# Designing a minibinder against an Oscillospiraceae transposase

The target was a transposase from Oscillospiraceae: MKRTKRKLVIFSQSQWERVCKCAKALKMKPATYIRNMSLHKEWKCYNGEDICFPLKIINHIGTDMNMILKVAESTNSEHLEKLRELKKQFEDYRSIFYRYYSQLLNDA

The starting minibinder: GKLPKAILFFLKIIAEVIGYLAKILKSLKKKKKAKTKKGKKAEKQLSKAAKRTREDLKKLFRPFIRRARDNPEFRRRLRRMYNEIFGN

The predicted pose of the binder on its target:
Amino acid sequence: MKRTKRKLVIFSQSQWERVCKCAKALKMKPATYIRNMSLHKEWKCYNGEDICFPLKIINHIGTDMNMILKVAESTNSEHLEKLRELKKQFEDYRSIFYRYYSQLLNDA
Amino acid sequence: GKLPKAILFFLKIIAEVIGYLAKILKSLKKKKKAKTKKGKKAEKQLSKAAKRTREDLKKLFRPFIRRARDNPEFRRRLRRMYNEIFGN
Repeated sequence: MKRTKRKLVIFSQSQWERVCKCAKALKMKPATYIRNMSLHKEWKCYNGEDICFPLKIINHIGTDMNMILKVAESTNSEHLEKLRELKKQFEDYRSIFYRYYSQLLNDA
Repeated sequence: GKLPKAILFFLKIIAEVIGYLAKILKSLKKKKKAKTKKGKKAEKQLSKAAKRTREDLKKLFRPFIRRARDNPEFRRRLRRMYNEIFGN
């Protein structure tokens, strides 16, 4: 389908600032963000922080888990193998969440 | 669906990491190597990571509870898990 429809949508200053902040966090233009969010019925976002904030936190935890593993290795911890298992499980689930959010954002 | 179960399991993994972190910190403090420059640095790094990971996990529950607005059972399970991890 080569035809597009255009609509004017009015935002308050604070609403638009929230939209731009969320779009920036997901590395997309505001219009793309608006279209993706309006089309994803299963992931309703009451503000952009509910979508991009979890991804940011998940990545931050991953960085800390890498440091935890390095210290466990250097101290020859008896828990090292369990931590390696947990890190592998964490990375597997992080990939699932990242793919899911990417699908939500690209279905438009 | 499958996504609520995946979220609950993911949060459990992070909680287990925090638990093992506490065990490693306790073990490190018992050893005389904890008094060396290298051992004190390792203990400080682990303590910082433990605090940040615990706070990050706590913050992660809020958006998932908000996301579960239309799923009362999932929302209840998230709140129960939060209380088990962070309650007294």

All structures here were modelled, and all effects on binding were computed from those models rather than measured.

Round 1. With the binder replacements p.Lys23Arg and p.Leu60Glu, predicted binding weakened sharply. The variant could not be placed reliably on the target. Lys23 had rested against target His79, and Leu60 against target Pro54, Ile57 and Ile58. Putting a charge into that greasy patch was probably costlier than exchanging two basic residues. The starting design remained the incumbent, the best so far.

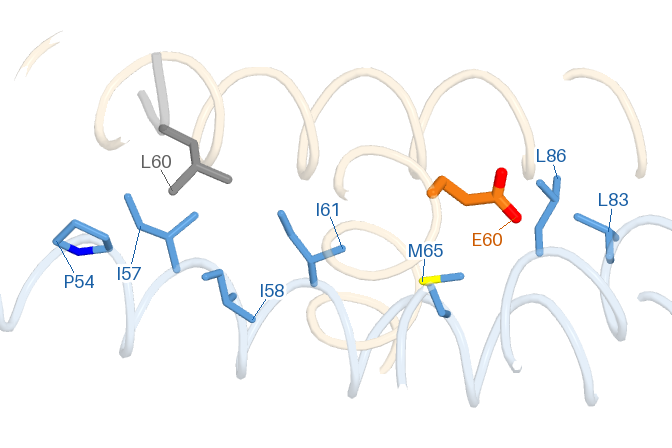
The p.Leu60Glu variant overlaid on the earlier pose, with the old side chain gray, the new one orange and target residues, including Pro54, Ile57 and Ile58, blue. Dashes in these pictures mark polar contacts in a single prediction; the discussion ignores those that don't recur across predictions.

Round 2. After p.Lys59Tyr and p.Arg67Tyr, the modelled interaction was essentially undisturbed. In the binder's second helix, Lys59 had leaned on target Phe53 and Arg67 on target Trp43. Tyr59 only grazed target Ile57, and Tyr67 found no lasting partner, suggesting that the original contacts contributed little. Neither replacement was kept.

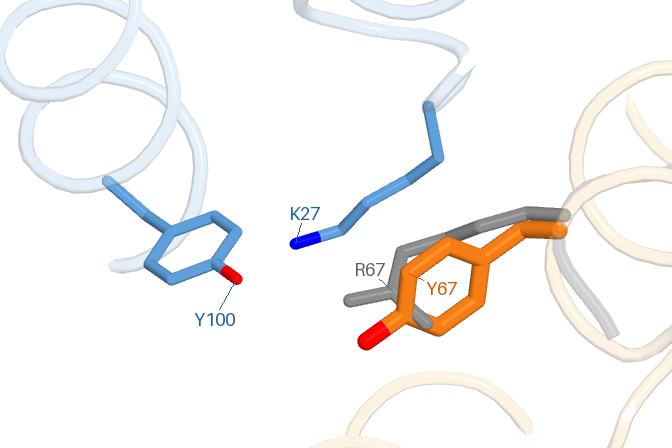
The p.Arg67Tyr site with target Lys27 and Tyr100, the old binder overlaid on the new pose.

Round 3. The variant carrying p.Leu3Ala and p.Ala42Ser was compared with the incumbent, and its predicted binding was judged about equivalent. Binder position 3 traded target Tyr100 for Leu104, perhaps an even exchange, while position 42 stayed on the fringe near target Val71. The incumbent stood.

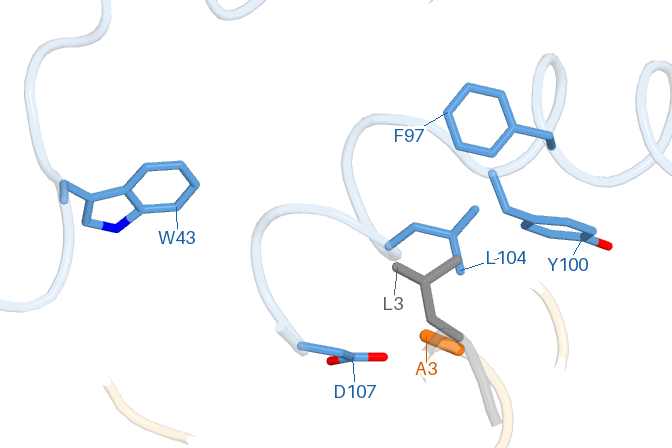
The p.Leu3Ala site with target Phe97, Tyr100 and Leu104.

Round 4. With p.Gln45Ile and p.Leu46Glu, the modelled complex seemed far more loosely bound. No dependable pose emerged, and both were dropped. Binder Gln45 had touched target Met67, while Leu46 had covered target Ile68 and Val71. Those nonpolar residues cannot compensate a carboxylate for losing its water, making glutamate the likelier culprit.

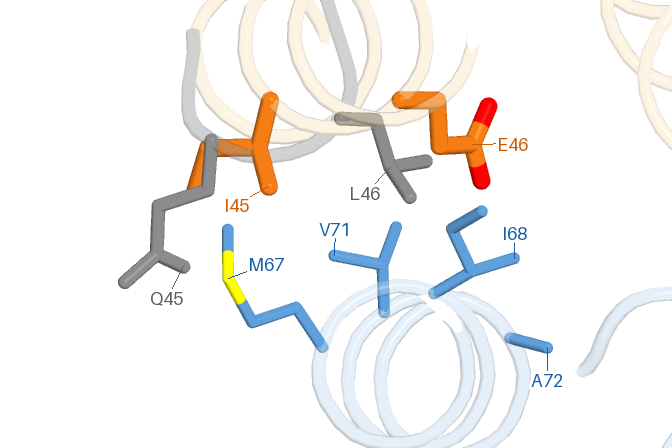
Replacements p.Gln45Ile and p.Leu46Glu with target Met67, Ile68 and Val71.

Round 5. With p.Gln45Met and p.Leu60Val, predicted binding weakened. Met45 reached target Val71 as well as Met67, but Val60 kept only target Ile57 of leucine's three partners. Although binder Phe64 picked up target Pro54, the shorter valine may have left the patch underfilled. The pair was discarded.

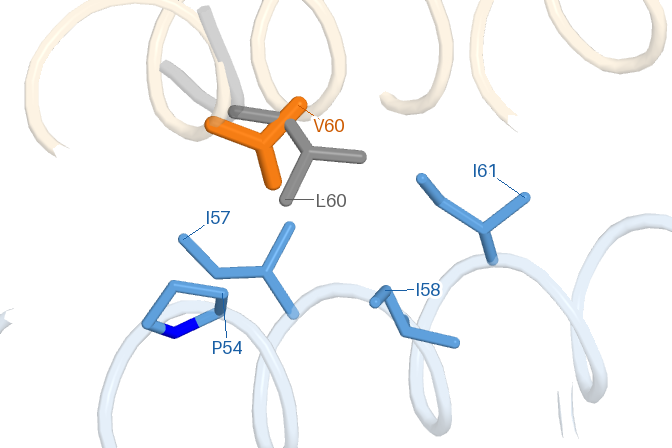
The p.Leu60Val site with target Pro54, Ile57 and Ile58.

Round 6. Due to p.Ala49Glu and p.Phe64Tyr, the computed interaction was severely undermined. Binder Ala49 had sat against target Ile68, and Phe64 had only brushed target Tyr101. A larger, charged residue beside Ile68 could plausibly disrupt packing, but without a trustworthy pose the cause stayed uncertain. Neither was retained.

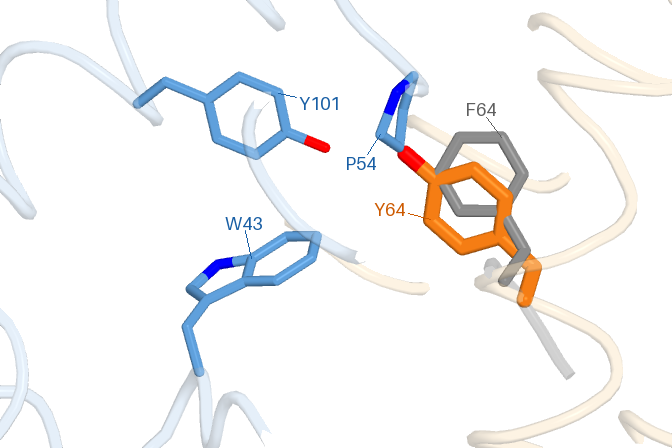
The p.Phe64Tyr variant overlaid on the earlier pose, with target Trp43, Pro54 and Tyr101.

Round 7. The p.Phe10Tyr and p.Ile13Met variant was weighed against the incumbent, and its predicted binding was judged worse. Both positions, in the binder's first helix, lost target Phe90, and position 13 also lost target Leu86. Tyr10 gained target Arg94 and binder Thr53 met target Ile61, apparently too little to offset the lost hydrophobic packing. The incumbent stayed.

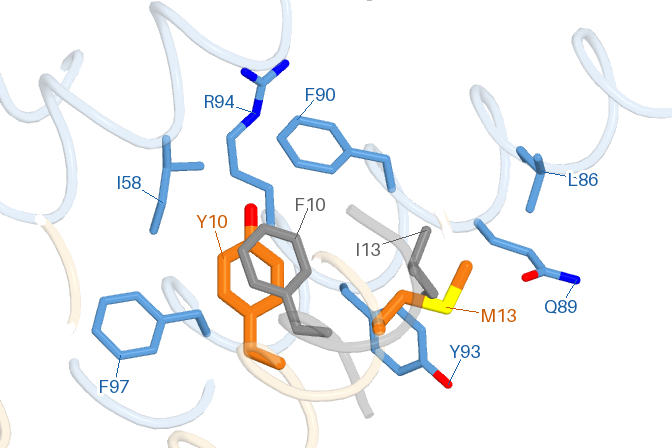
Replacements p.Phe10Tyr and p.Ile13Met with target Leu86, Phe90, Tyr93 and Arg94.

Round 8. With p.Ile7Tyr and p.Leu46Ser, the predicted complex seemed much more loosely bound. It had no convincing pose and was set aside. Small, polar serine probably could not replace leucine against target Ile68 and Val71. However, binder Ile7 had only skimmed target Phe97, and a bulky tyrosine there may have added trouble of its own.

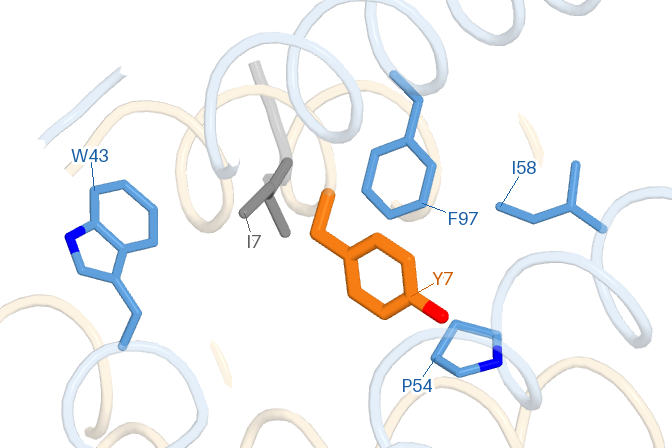
The p.Ile7Tyr site with target Trp43, Pro54, Ile58 and Phe97.

Round 9. With p.Leu46Lys and p.Asp56Pro, predicted binding fell steeply. No reliable pose remained, and both were rejected. Lysine put a charge where leucine had met target Ile68 and Val71. Binder Asp56 had lain against target Ile57 and Ile61, close to the like-charged target Asp64. Proline would remove that repulsion but tends to break helices, so either replacement could have been responsible.

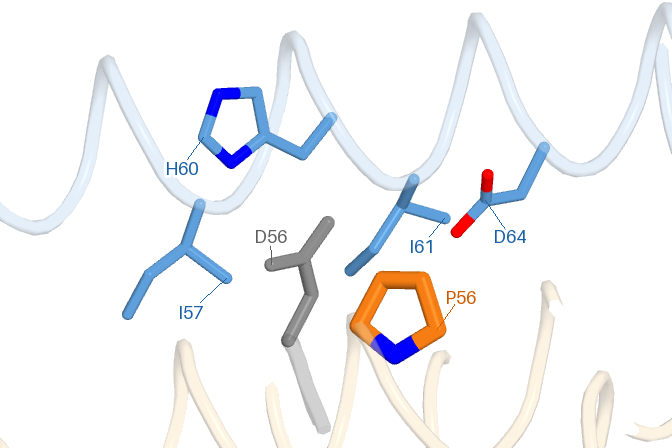
The p.Asp56Pro site with target Ile57, His60, Ile61 and Asp64.

Round 10. Due to p.Leu3Met and p.Ala6Asn, the modelled interaction was reinforced. Near the start of the first helix, Met3 kept target Tyr100 and added Phe97, while Asn6 lay against target Tyr93 as alanine had. Flexible methionine fits well against aromatic rings, which may explain the gain, though neither replacement was tested alone. Both entered the new incumbent.

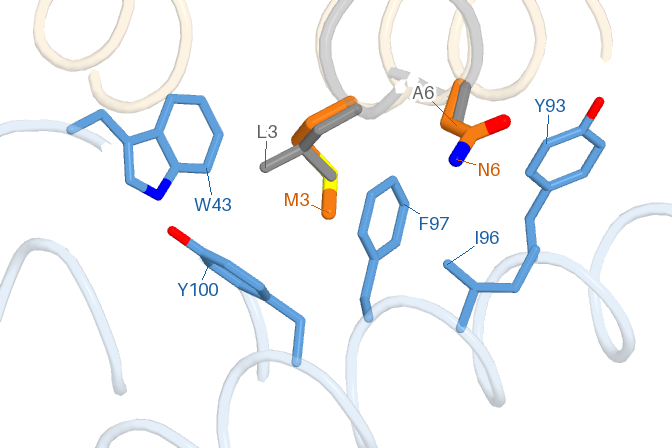
Replacements p.Leu3Met and p.Ala6Asn with target Tyr93, Phe97 and Tyr100.

Round 11. The variant with p.Met3Leu and p.Leu60Ala was compared with the new incumbent, and its predicted binding was judged far worse. It could not be positioned with confidence and was dropped. Leu3 had been tolerated in the starting binder, so suspicion fell mainly on Ala60, probably too short to cover target Pro54, Ile57 and Ile58.

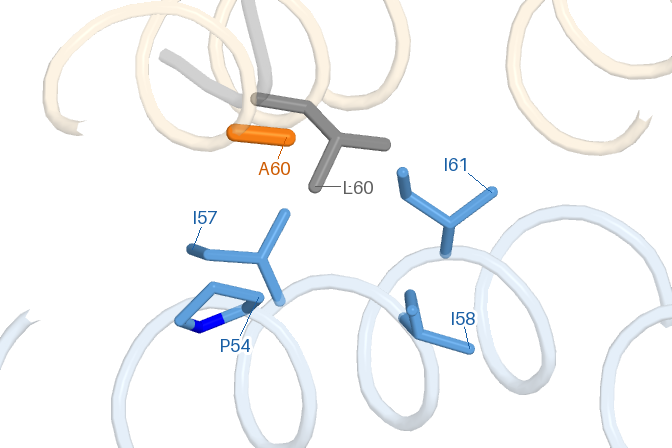
The p.Leu60Ala site with target Pro54, Ile57 and Ile58.

Round 12. With p.Met3Trp and p.Phe9Thr, the modelled complex seemed about as tightly bound. Trp3 added target Ile96 to Phe97 and Tyr100, and the smaller Thr9 still touched target Tyr93. Both positions may be permissive, or a gain and a loss may have cancelled. The incumbent was unchanged.

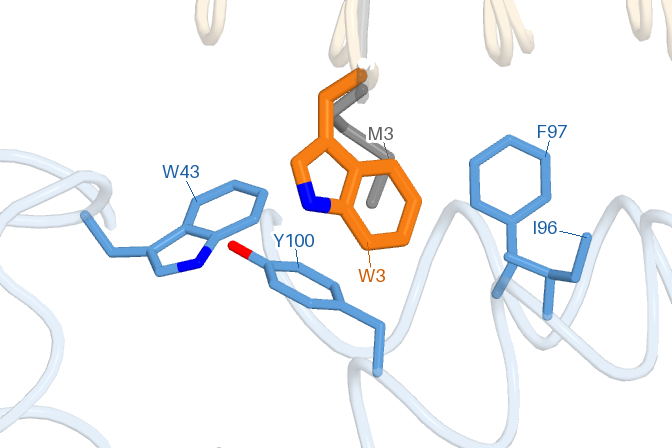
The p.Met3Trp site with target Ile96, Phe97 and Tyr100.

Round 13. With p.Ile13Val and p.Glu16Met, predicted binding held steady. Val13 let go of target Tyr93 but retained Leu86, Gln89 and Phe90, while Met16 met target Leu86 as glutamate had. Together with round 7, this suggested that Leu86 and Phe90 were the more valuable partners for binder position 13. Neither replacement was adopted.

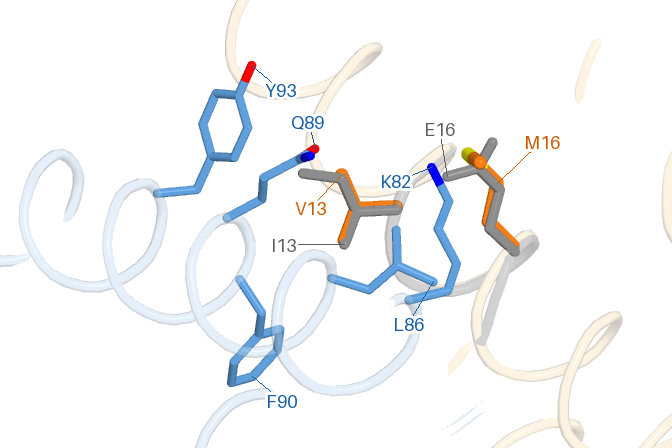
Replacements p.Ile13Val and p.Glu16Met with target Leu86, Gln89, Phe90 and Tyr93.

Round 14. Due to p.Ile13Leu and p.Gln45Thr, the computed interaction was strengthened. Leu13 held target Leu86, Gln89 and Phe90 but not Tyr93, and Thr45 settled onto target Met67 and Val71, which the incumbent's glutamine had scarcely reached. Binder Glu16 gained a salt bridge to target Lys82, while binder Ile14 lost target Ile61 and Phe90. Threonine's methyl group and the new charge pair may both have helped. The replacements went forward together, their shares of the credit unknown.

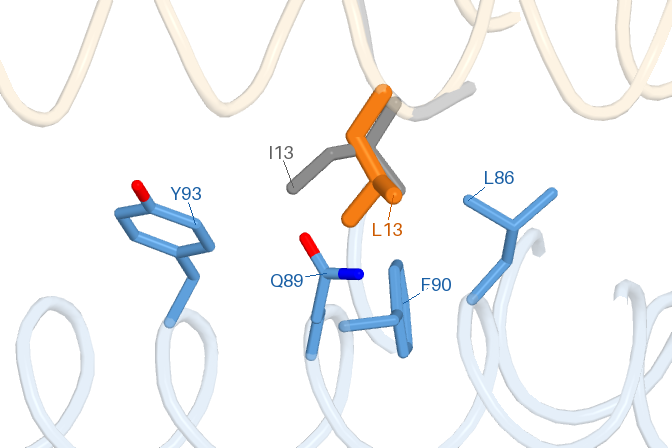
The p.Ile13Leu site with target Leu86, Gln89, Phe90 and Tyr93.

Round 15. The p.Ile24Phe and p.Pro63Val variant was set against the incumbent, and its predicted binding was judged roughly equivalent. Phe24 added target Val71, Ala72 and Ser77 to His79 and Leu83, and Val63 added target Phe53 to Pro54. Meanwhile, binder Tyr20, Leu46 and Asp56 lost target Leu86, Val71 and His60, respectively, perhaps cancelling those gains. The incumbent held.

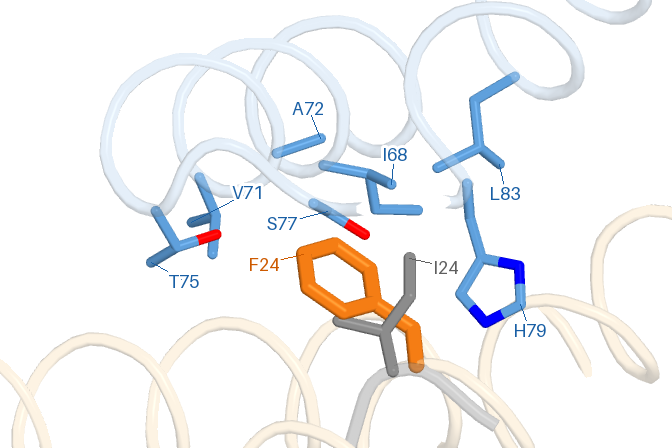
The p.Ile24Phe site with target Val71, Ala72, Ser77, His79 and Leu83.

Round 16. With p.Tyr20Val and p.Ile24Phe, the modelled complex seemed more tightly bound. Phe24 reached the same partners as in round 15, while Val20 kept target His79 and exchanged Lys82 and Leu86 for Leu83. Binder Leu13 regained target Tyr93, and binder Leu46 lost target Val71. Since Phe24 had brought no net gain alongside Tyr20 and Val63, a smaller neighbor one helical turn away may have let its ring sit better. Both replacements were kept.

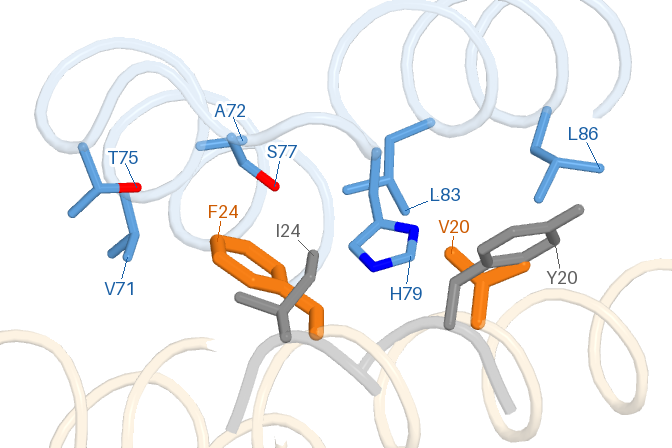
Replacements p.Tyr20Val and p.Ile24Phe with target Val71, His79, Leu83 and Leu86.

The best design came from round 16 and was predicted to bind far better than the start, with a confidently modelled interface. It carried p.Leu3Met, p.Ala6Asn, p.Ile13Leu, p.Tyr20Val, p.Ile24Phe and p.Gln45Thr.

Its sequence: GKMPKNILFFLKLIAEVIGVLAKFLKSLKKKKKAKTKKGKKAEKTLSKAAKRTREDLKKLFRPFIRRARDNPEFRRRLRRMYNEIFGN

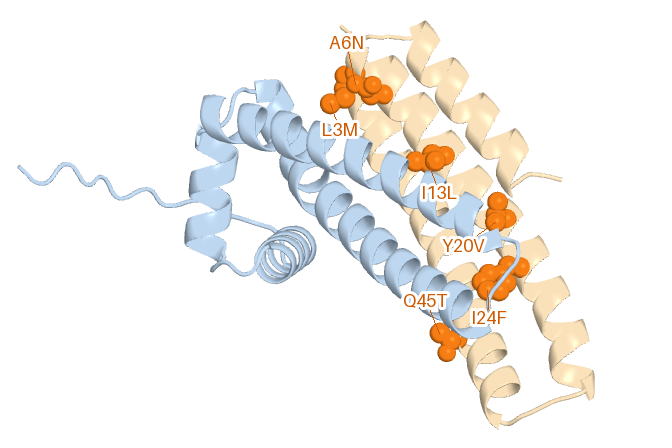
The whole final complex, with the target pale blue, the binder pale orange and side chains that differ from the start as orange spheres.

For this target, the predictions favored two helices presenting a largely hydrophobic face. On the binder's first helix, that meant Phe10 and a branched aliphatic residue at 13 over target Leu86, Phe90 and Tyr93, plus a sizeable nonpolar residue at 3 against target Phe97 and Tyr100. Farther along, they favored compact Val20 paired with aromatic Phe24 around target His79 and Leu83.

On the second helix, they favored leucine at 60 across target Pro54, Ile57 and Ile58, Leu46 and small Ala49 against target Ile68, and Thr45 beside target Met67 and Val71. Charges found partners where binder Glu16 met target Lys82 and binder Arg52 met target Asp64.

Because replacements came in pairs, the warnings are inferences. The predictions argued against charge at binder positions 46, 49 or 60, smaller side chains at 46 or 60, proline at 56, and changes at 10 and 13 that surrender target Phe90.